The starting design was a nanobody of 115 residues, modelled against Gar1, an H/ACA RNA-protein complex protein from a Thermoplasmatota archaeon. It lay across a surface made mostly of strands, using all three CDRs and part of its framework. All structures and outcomes described here were computed predictions, and none came from an assay.

Target sequence: MKIEGKIETISDHEEIIARFLKLPQIGASVFDNKKKFIGEVGWIFGPVENPYVEIKLNIDSKKRLTMMREKIYVEEI

Starting nanobody: EVQLVESGGGLVQAGESLRLSCAASGSIASADFAGWYRQPPGKQREGVAAIDKDGTLNYAESVKGRFAISKANAKNTVYLQMNSLRPEDTAVYYCKVLVGGRLYWGQGTQVTVSS

Backbone model:
């Protein structure tokens, strides 16, 4: 089962902000729509039902700076 | 386009208070959120406090009960009241806002807390 999120911005500081449909775990692995690892869940804030989530991108994902408005996924535990 | 300028940092003793200000060059009344982040020496940047457009407040566990975020829309300013400061609060503090689908942040202000 996966938790779906949507990228709201892309930052050159190796972090981006996404909104998720439900609360993911801090530190959980984040994947794009092709199941490729792109980074980890960082700080979570805002409403529990629709949180803002910072994504700490890995170096390879930083090179793919056209990810804005893409869907991303976190595995449910 | 919005420009953010942080101020209010400095050198203080443990137990003292500081108030940080983040002045925005444009309206932040419709911001999806405004927040404070910090980067301690030699560590990754971390979230400290956030306020969203519905007034939902969030704090890092390490600052709950000591820090308070607020936003003055009429002044286009975001504040961070920092009480009972500890040496581990030493960091460069950054203000960030999400407005109109764009993320803005400033250059940061240094806060140093000596023991």
């Amino acid at each position: 089962m996966k938790i779906e999120g949507k990228i709201e911005t892309i930052s050159d500081h190796e972090e981006i902000i996404a909104r998720f449909l439900k609360l993911p775990q801090i530190g959980a692995s984040v994947f794009d729509n092709k199941k490729k690892f792109i980074g980890e869940v960082g700080w979570i804030f805002g409403p529990v039902e629709n949180p803002y989530v910072e994504i700490k991108l890995n170096i390879d994902s930083k090179k793919r700076l056209t990810m804005m408005r893409e869907k991303i996924y976190v595995e449910e535990i | 386009e919005v420009q953010l300028v942080e101020s209010g940092g400095g050198l203080v003793q443990a137990g003292e208070s500081l108030r940080l200000s983040c002045a925005a060059s444009g309206s932040i009344a419709s911001a999806d959120f405004a927040g404070w982040y910090r980067q301690p020496p030699g560590k990754q940047r971390e979230g400290v406090a956030a306020i969203d457009k519905d007034g939902t407040l969030n704090y890092a566990e390490s600052v709950k009960g000591r820090f308070a975020i607020s936003k003055a829309n009429a002044k286009n300013t975001v504040y961070l009241q920092m009480n009972s400061l500890r040496p581990e609060d030493t960091a460069v503090y950054y203000c960030k806002v999400l407005v109109g689908g764009r993320l803005y942040w400033g250059q940061g202000t240094q806060v140093t807390v000596s023991s």

Residues were numbered sequentially along each chain, not by an antibody scheme. Binder Phe33 rested against target Ile17, Phe45 and Tyr52, and binder Ala50 against target Trp43 and Phe45. In the framework, Tyr37 leaned on target Trp43 and hydrogen-bonded to target Glu54, while Arg45 formed a salt bridge with target Glu15. Each candidate carried replacements in the binder and was compared with the incumbent, the best design up to that point.

It would seem that p.Asn58Thr, in CDR2, raised predicted affinity. Both side chains lay against target Phe45, and both residues hydrogen-bonded to the backbone of target Gly46, so the contacts did not explain the gain. This candidate became the incumbent.

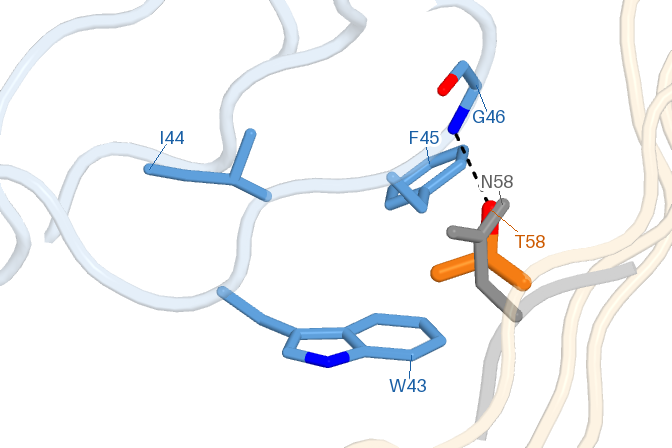
Replacement p.Asn58Thr beside target Phe45 and Gly46, with the old side chain gray, the new one orange and target residues blue. Throughout, dashed lines are the polar contacts of just the one model drawn; the text goes by what most predictions agree on, which may be fewer bonds.

Following p.Ala50Glu and p.Leu98Ile, the modelled complex was far less stable, with no reliable pose. Binder Ala50 had fitted against target Trp43 and Phe45, and Leu98, in CDR3, against target Thr9. A carboxylate forced against aromatic rings was a plausible cause, but the replacements were not separated. The incumbent stayed.

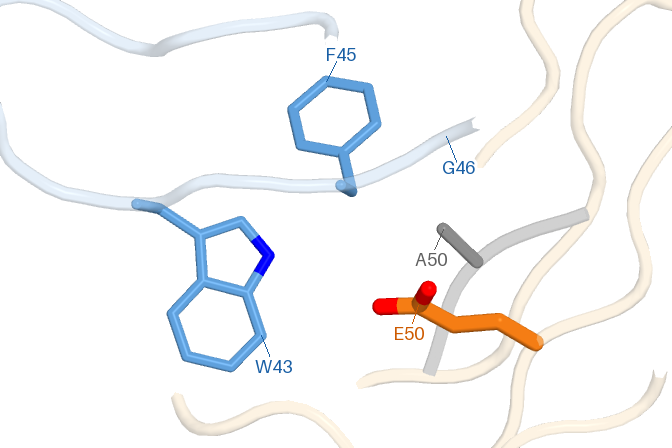
Replacement p.Ala50Glu beside target Trp43 and Phe45.

As for p.Gly101Asp, in CDR3, it seemed not to matter for predicted binding. The glycine had only grazed target Thr9, whereas the aspartate formed a salt bridge with target Arg69. Such a pair may only repay the cost of shedding water, and it was not kept.

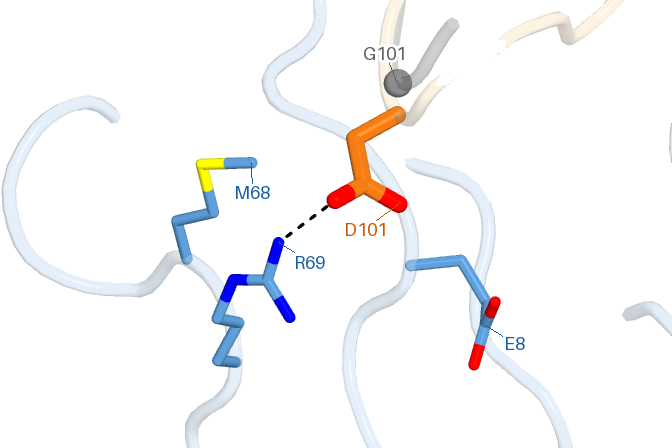
Replacement p.Gly101Asp near target Glu8 and Arg69.

It would seem that p.Thr58Asn with p.Gly101Asp left predicted affinity far lower. The candidate could not be placed with confidence, so the hold of binder Thr58 on target Phe45 and Gly46 had no clear successor. Each residue had allowed a pose before, and the contacts did not explain a loss this large. Both were dropped.

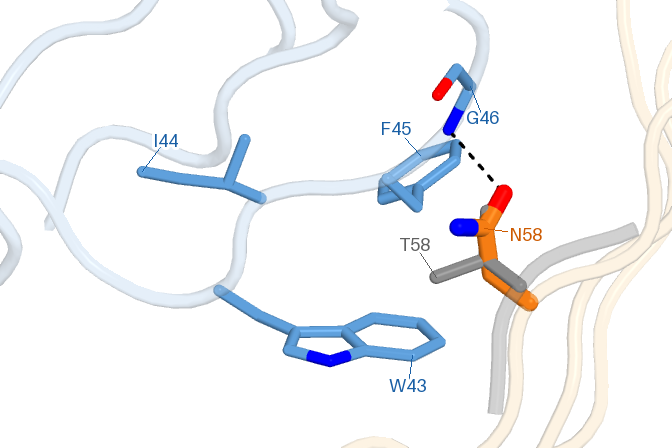
Replacement p.Thr58Asn beside target Phe45 and Gly46.

Following p.Asp52Tyr and p.Thr58Asn, both in CDR2, the computed complex was far less stable and its pose uncertain. Binder Asp52 had just reached target Gly46, Pro47 and Tyr52, and a ring may have been too bulky there. The return to Asn58 could also have contributed, and neither was retained.

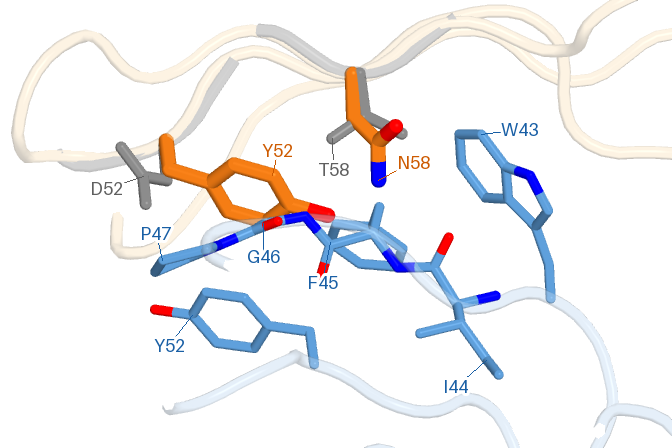
Replacements p.Asp52Tyr and p.Thr58Asn, laid onto the earlier pose, near target Phe45, Gly46, Pro47 and Tyr52.

The pair p.Phe33Leu and p.Thr58Gln seemed to hurt predicted binding severely and was discarded. No dependable pose emerged. Both sites bordered target Phe45: one lost a CDR1 ring that also reached target Ile17 and Tyr52, and the other gained a longer, more flexible side chain. Either could have been responsible.

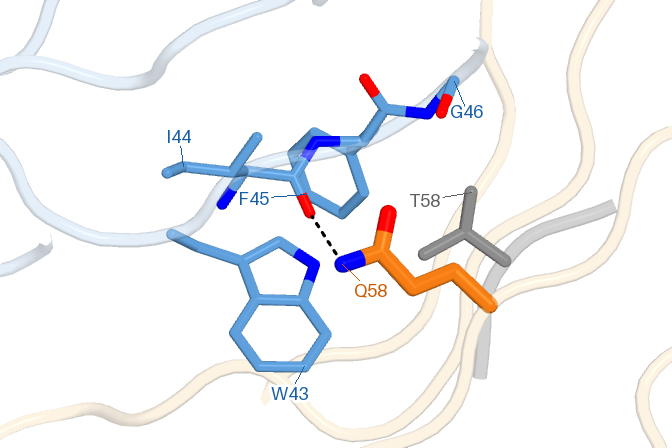
Replacement p.Thr58Gln beside target Phe45 and Gly46.

It would seem that p.Thr58Arg with p.Lys96Glu greatly lowered predicted affinity, leaving the orientation unresolved. Binder Lys96, in CDR3, had formed a salt bridge with target Glu15, so reversing its charge probably brought repulsion. Arginine was also much larger than the threonine beside target Phe45. The incumbent was unchanged.

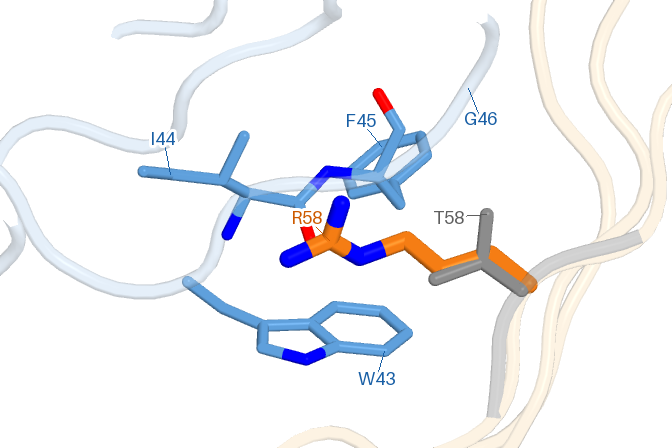
Replacement p.Thr58Arg, laid onto the earlier pose, beside target Phe45 and Gly46.

Following p.Thr56Ile, in CDR2, the modelled complex was about equally stable. Threonine had lain against target Gly46 and Pro47, and isoleucine kept the contact with Gly46. The hydroxyl thus appeared dispensable, but with no gain Thr56 remained.

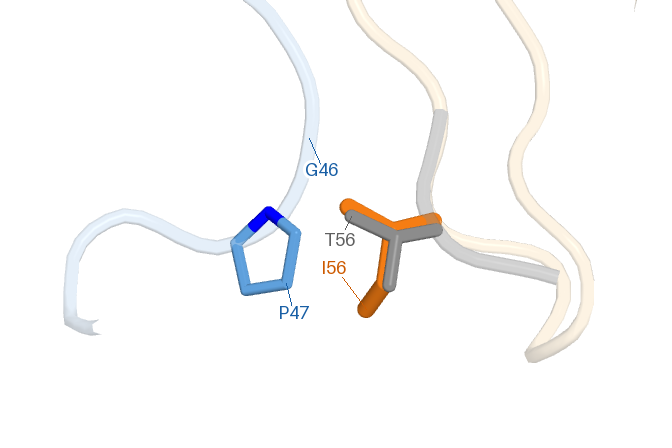
Replacement p.Thr56Ile beside target Gly46 and Pro47.

Together, p.Phe33Leu and p.Thr56Ser seemed to hurt predicted binding. Leucine still met target Phe45 and Tyr52 but fell short of Ile17, while serine merely brushed target Gly46 and Pro47. Both smaller side chains covered less of the target, which probably accounted for the loss, and neither was adopted.

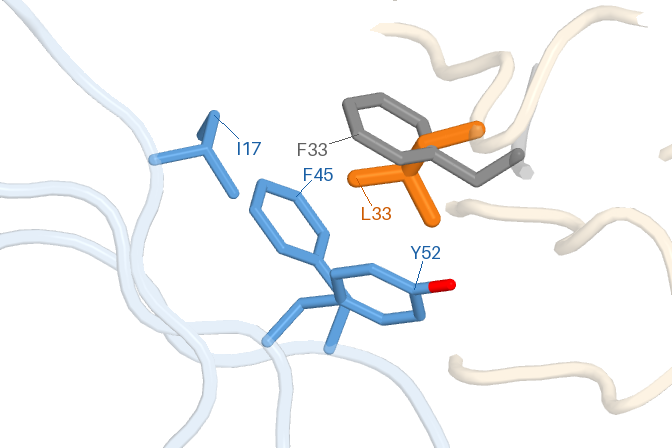
Replacement p.Phe33Leu among target Ile17, Phe45 and Tyr52.

It would seem that p.Asp52Glu left predicted affinity about where it was. The extra methylene turned a glancing contact into a hydrogen bond to the target Gly46 backbone and close contact with target Tyr52. These brought no net benefit, and the binder kept Asp52.

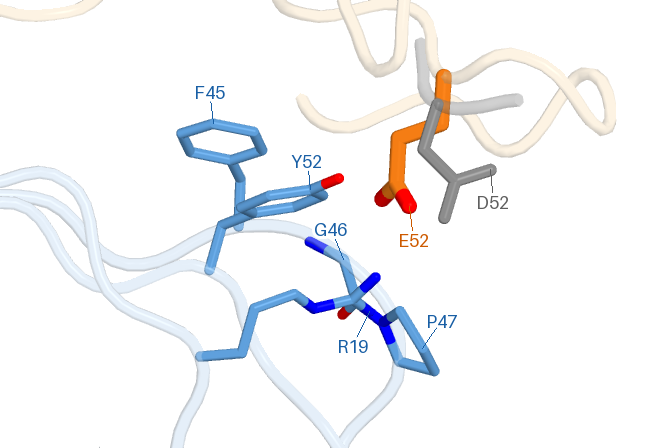
Replacement p.Asp52Glu near target Gly46, Pro47 and Tyr52.

Following p.Ala50Gly, the computed complex was less stable. Without its methyl group, this CDR2 residue lost target Phe45 and scarcely reached Trp43. Binder Phe33 also came away from target Ile17 and Tyr52, although binder Gly101 gained a backbone hydrogen bond with target Ile10. The methyl apparently helped to seat the aromatic patch, and alanine was retained.

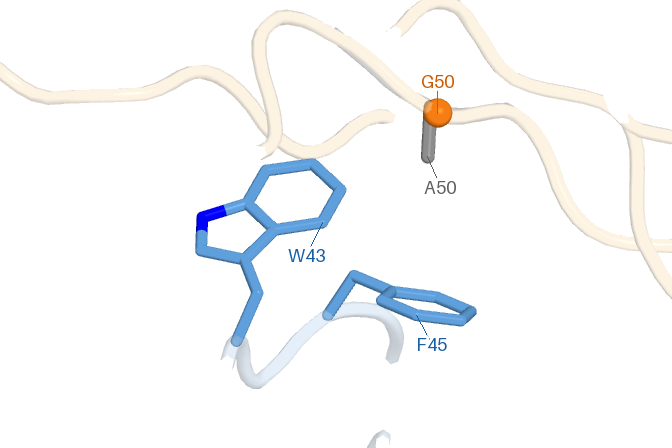
Replacement p.Ala50Gly beside target Trp43 and Phe45.

The combination of p.Asp52Glu and p.Thr56Ala seemed to weaken predicted binding and was set aside. Binder Glu52 met target Tyr52 but lacked its earlier hydrogen bond, and Ala56 made no lasting contact. Since the glutamate alone had been neutral, the likelier cause was the lost cover over target Gly46 and Pro47.

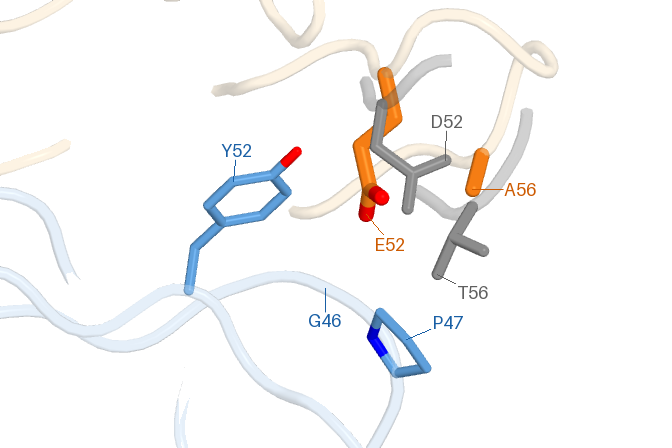
Replacements p.Asp52Glu and p.Thr56Ala near target Gly46, Pro47 and Tyr52.

It would seem that p.Phe33Leu with p.Asp52Glu left predicted affinity far lower, and no trustworthy pose was found. Both positions had faced target Tyr52. As the glutamate was tolerated alone, the result pointed to the loss of the binder's Phe33 ring, at least in this combination. The incumbent stood.

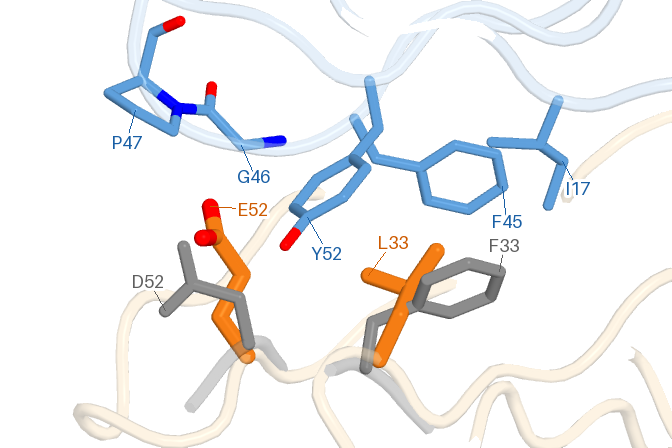
Replacements p.Phe33Leu and p.Asp52Glu near target Ile17, Phe45, Gly46 and Tyr52.

Following p.Leu103Phe, in CDR3, the modelled complex was about as stable as before. The ring kept the contact with target Thr9 and added Glu15 and Ile17. Binder Asp52 settled against target Tyr52, and Gly101 made a backbone hydrogen bond with target Ile10. However, binder Arg45 lost its salt bridge with target Glu15, and Trp105 left target His13. Gains and losses perhaps cancelled, and the replacement was not kept.

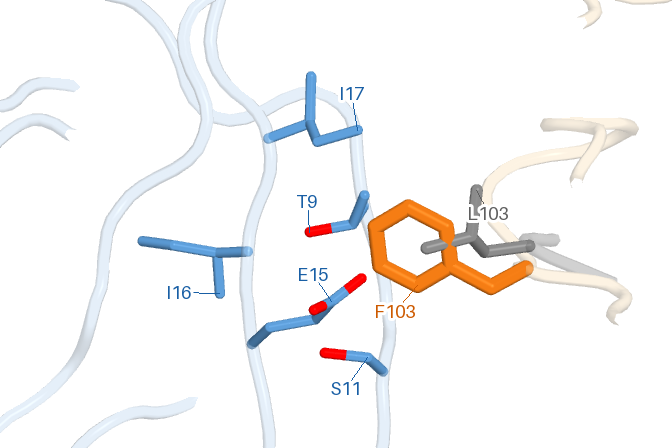
Replacement p.Leu103Phe near target Thr9, Glu15 and Ile17.

Taken together, p.Asp32Ser and p.Asp54Glu seemed to help predicted binding. Binder Asp32, in CDR1, had sat near the like charge of target Glu8. Serine removed that opposition, kept the backbone hydrogen bond to target Tyr52 and rested against that residue. Binder position 54, in CDR2, made no persistent contact in either form. Relief of repulsion was the likelier explanation, though not isolated, and both entered the new incumbent.

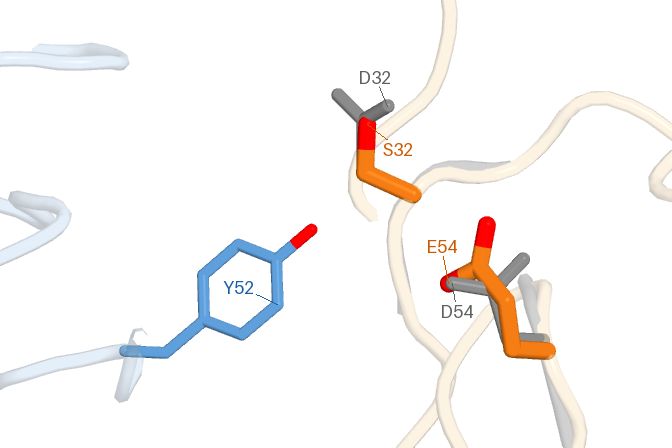
Replacements p.Asp32Ser and p.Asp54Glu, with target Tyr52.

It would seem that p.Asp52Tyr, now alone, sharply reduced predicted affinity, and it was rejected. The pose again became indeterminate. The space beside target Gly46, Pro47 and Tyr52 had accepted aspartate and glutamate, so it probably either could not hold a ring or favored an acid.

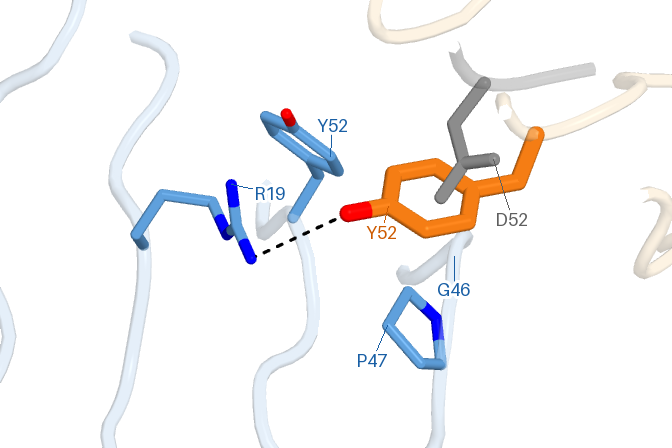
Replacement p.Asp52Tyr near target Arg19, Gly46, Pro47 and Tyr52.

Following p.Thr58Tyr and p.Leu98Asn, the computed complex was far less stable, with no credible placement. A large ring replaced the compact threonine at target Phe45 and Gly46, and a polar amide replaced the leucine against target Thr9. Their effects could not be distinguished, and neither was carried forward.

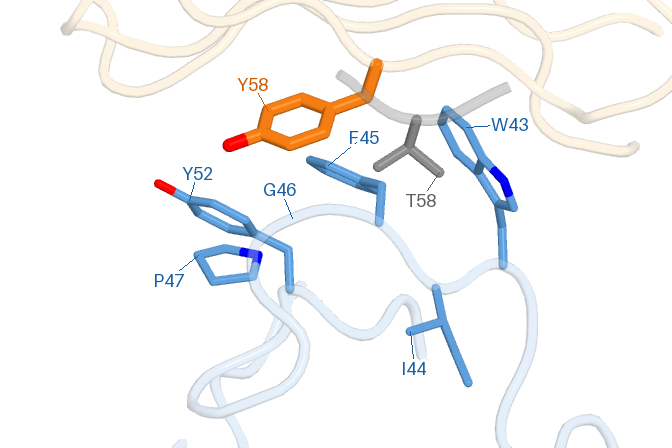
Replacement p.Thr58Tyr beside target Phe45 and Gly46.

The pair p.Phe33Tyr and p.Thr56Phe seemed to make little difference to predicted binding. Binder Tyr33 met target Phe45 and Tyr52 and also Ile17, which Phe33 missed in this incumbent. Binder Phe56 covered target Gly46 and Pro47 as threonine had, and Leu103 gained contact with target Ser11. Both rings appeared to fit, but the incumbent remained.

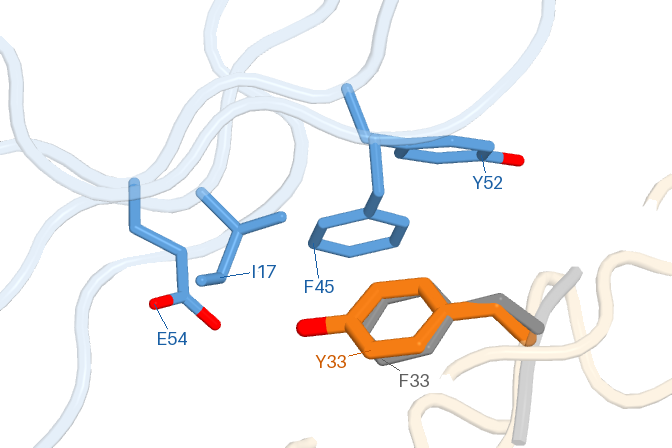
Replacement p.Phe33Tyr among target Ile17, Phe45 and Tyr52.

It would seem that p.Ser30Gly with p.Leu103Val raised predicted affinity, and this candidate became the incumbent. Binder position 30, in CDR1, had no stable contact before or after. The shorter Val103 traded target Thr9 and Ile17 for Ser11. Either loop may have settled differently, but the contacts did not explain the gain or assign it to one replacement.

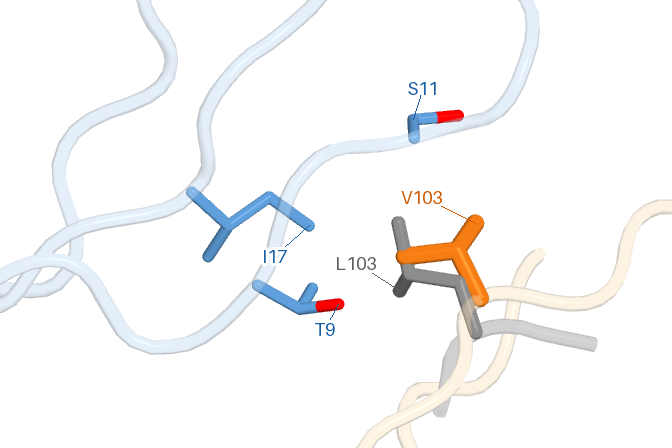
Replacement p.Leu103Val near target Thr9, Ser11 and Ile17.

That candidate was the best overall, carrying p.Ser30Gly, p.Asp32Ser, p.Asp54Glu, p.Asn58Thr and p.Leu103Val. It was predicted to bind far better than the starting design, with moderate confidence in its interface.

Final nanobody: EVQLVESGGGLVQAGESLRLSCAASGSIAGASFAGWYRQPPGKQREGVAAIDKEGTLTYAESVKGRFAISKANAKNTVYLQMNSLRPEDTAVYYCKVLVGGRVYWGQGTQVTVSS

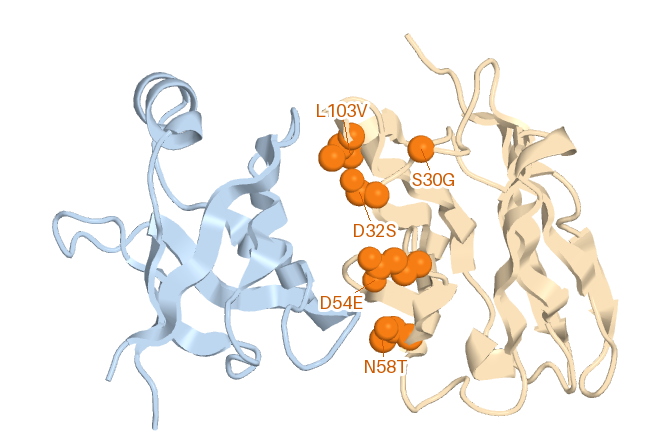
The final complex, with the target pale blue, the binder pale orange and side chains that differ from the start as orange spheres.

The predictions favored close cover of target Ile17, Trp43, Phe45 and Tyr52. On the binder, this meant an aromatic ring at 33, alanine at 50 and the unchanged Tyr37. Along target Phe45, Gly46 and Pro47, they favored threonine at binder position 58, a side chain at least as large as threonine at 56, and aspartate or glutamate at 52. Near the target's acids, the best design had neutral Ser32 on the Glu8 side and Lys96 bridging Glu15 and Glu54. Its Leu98 and Gly101 backbone met target Thr9, and its compact Val103 met target Ser11.

The clearest replacements to avoid in the binder were glycine at 50 and tyrosine at 52, each unfavorable alone. Leucine at 33, serine or alanine at 56, long or bulky residues at 58, acids at 50 or 96 and changes to Leu98 were disfavored only in combinations. Added contacts, even a salt bridge, did not by themselves ensure better predicted binding.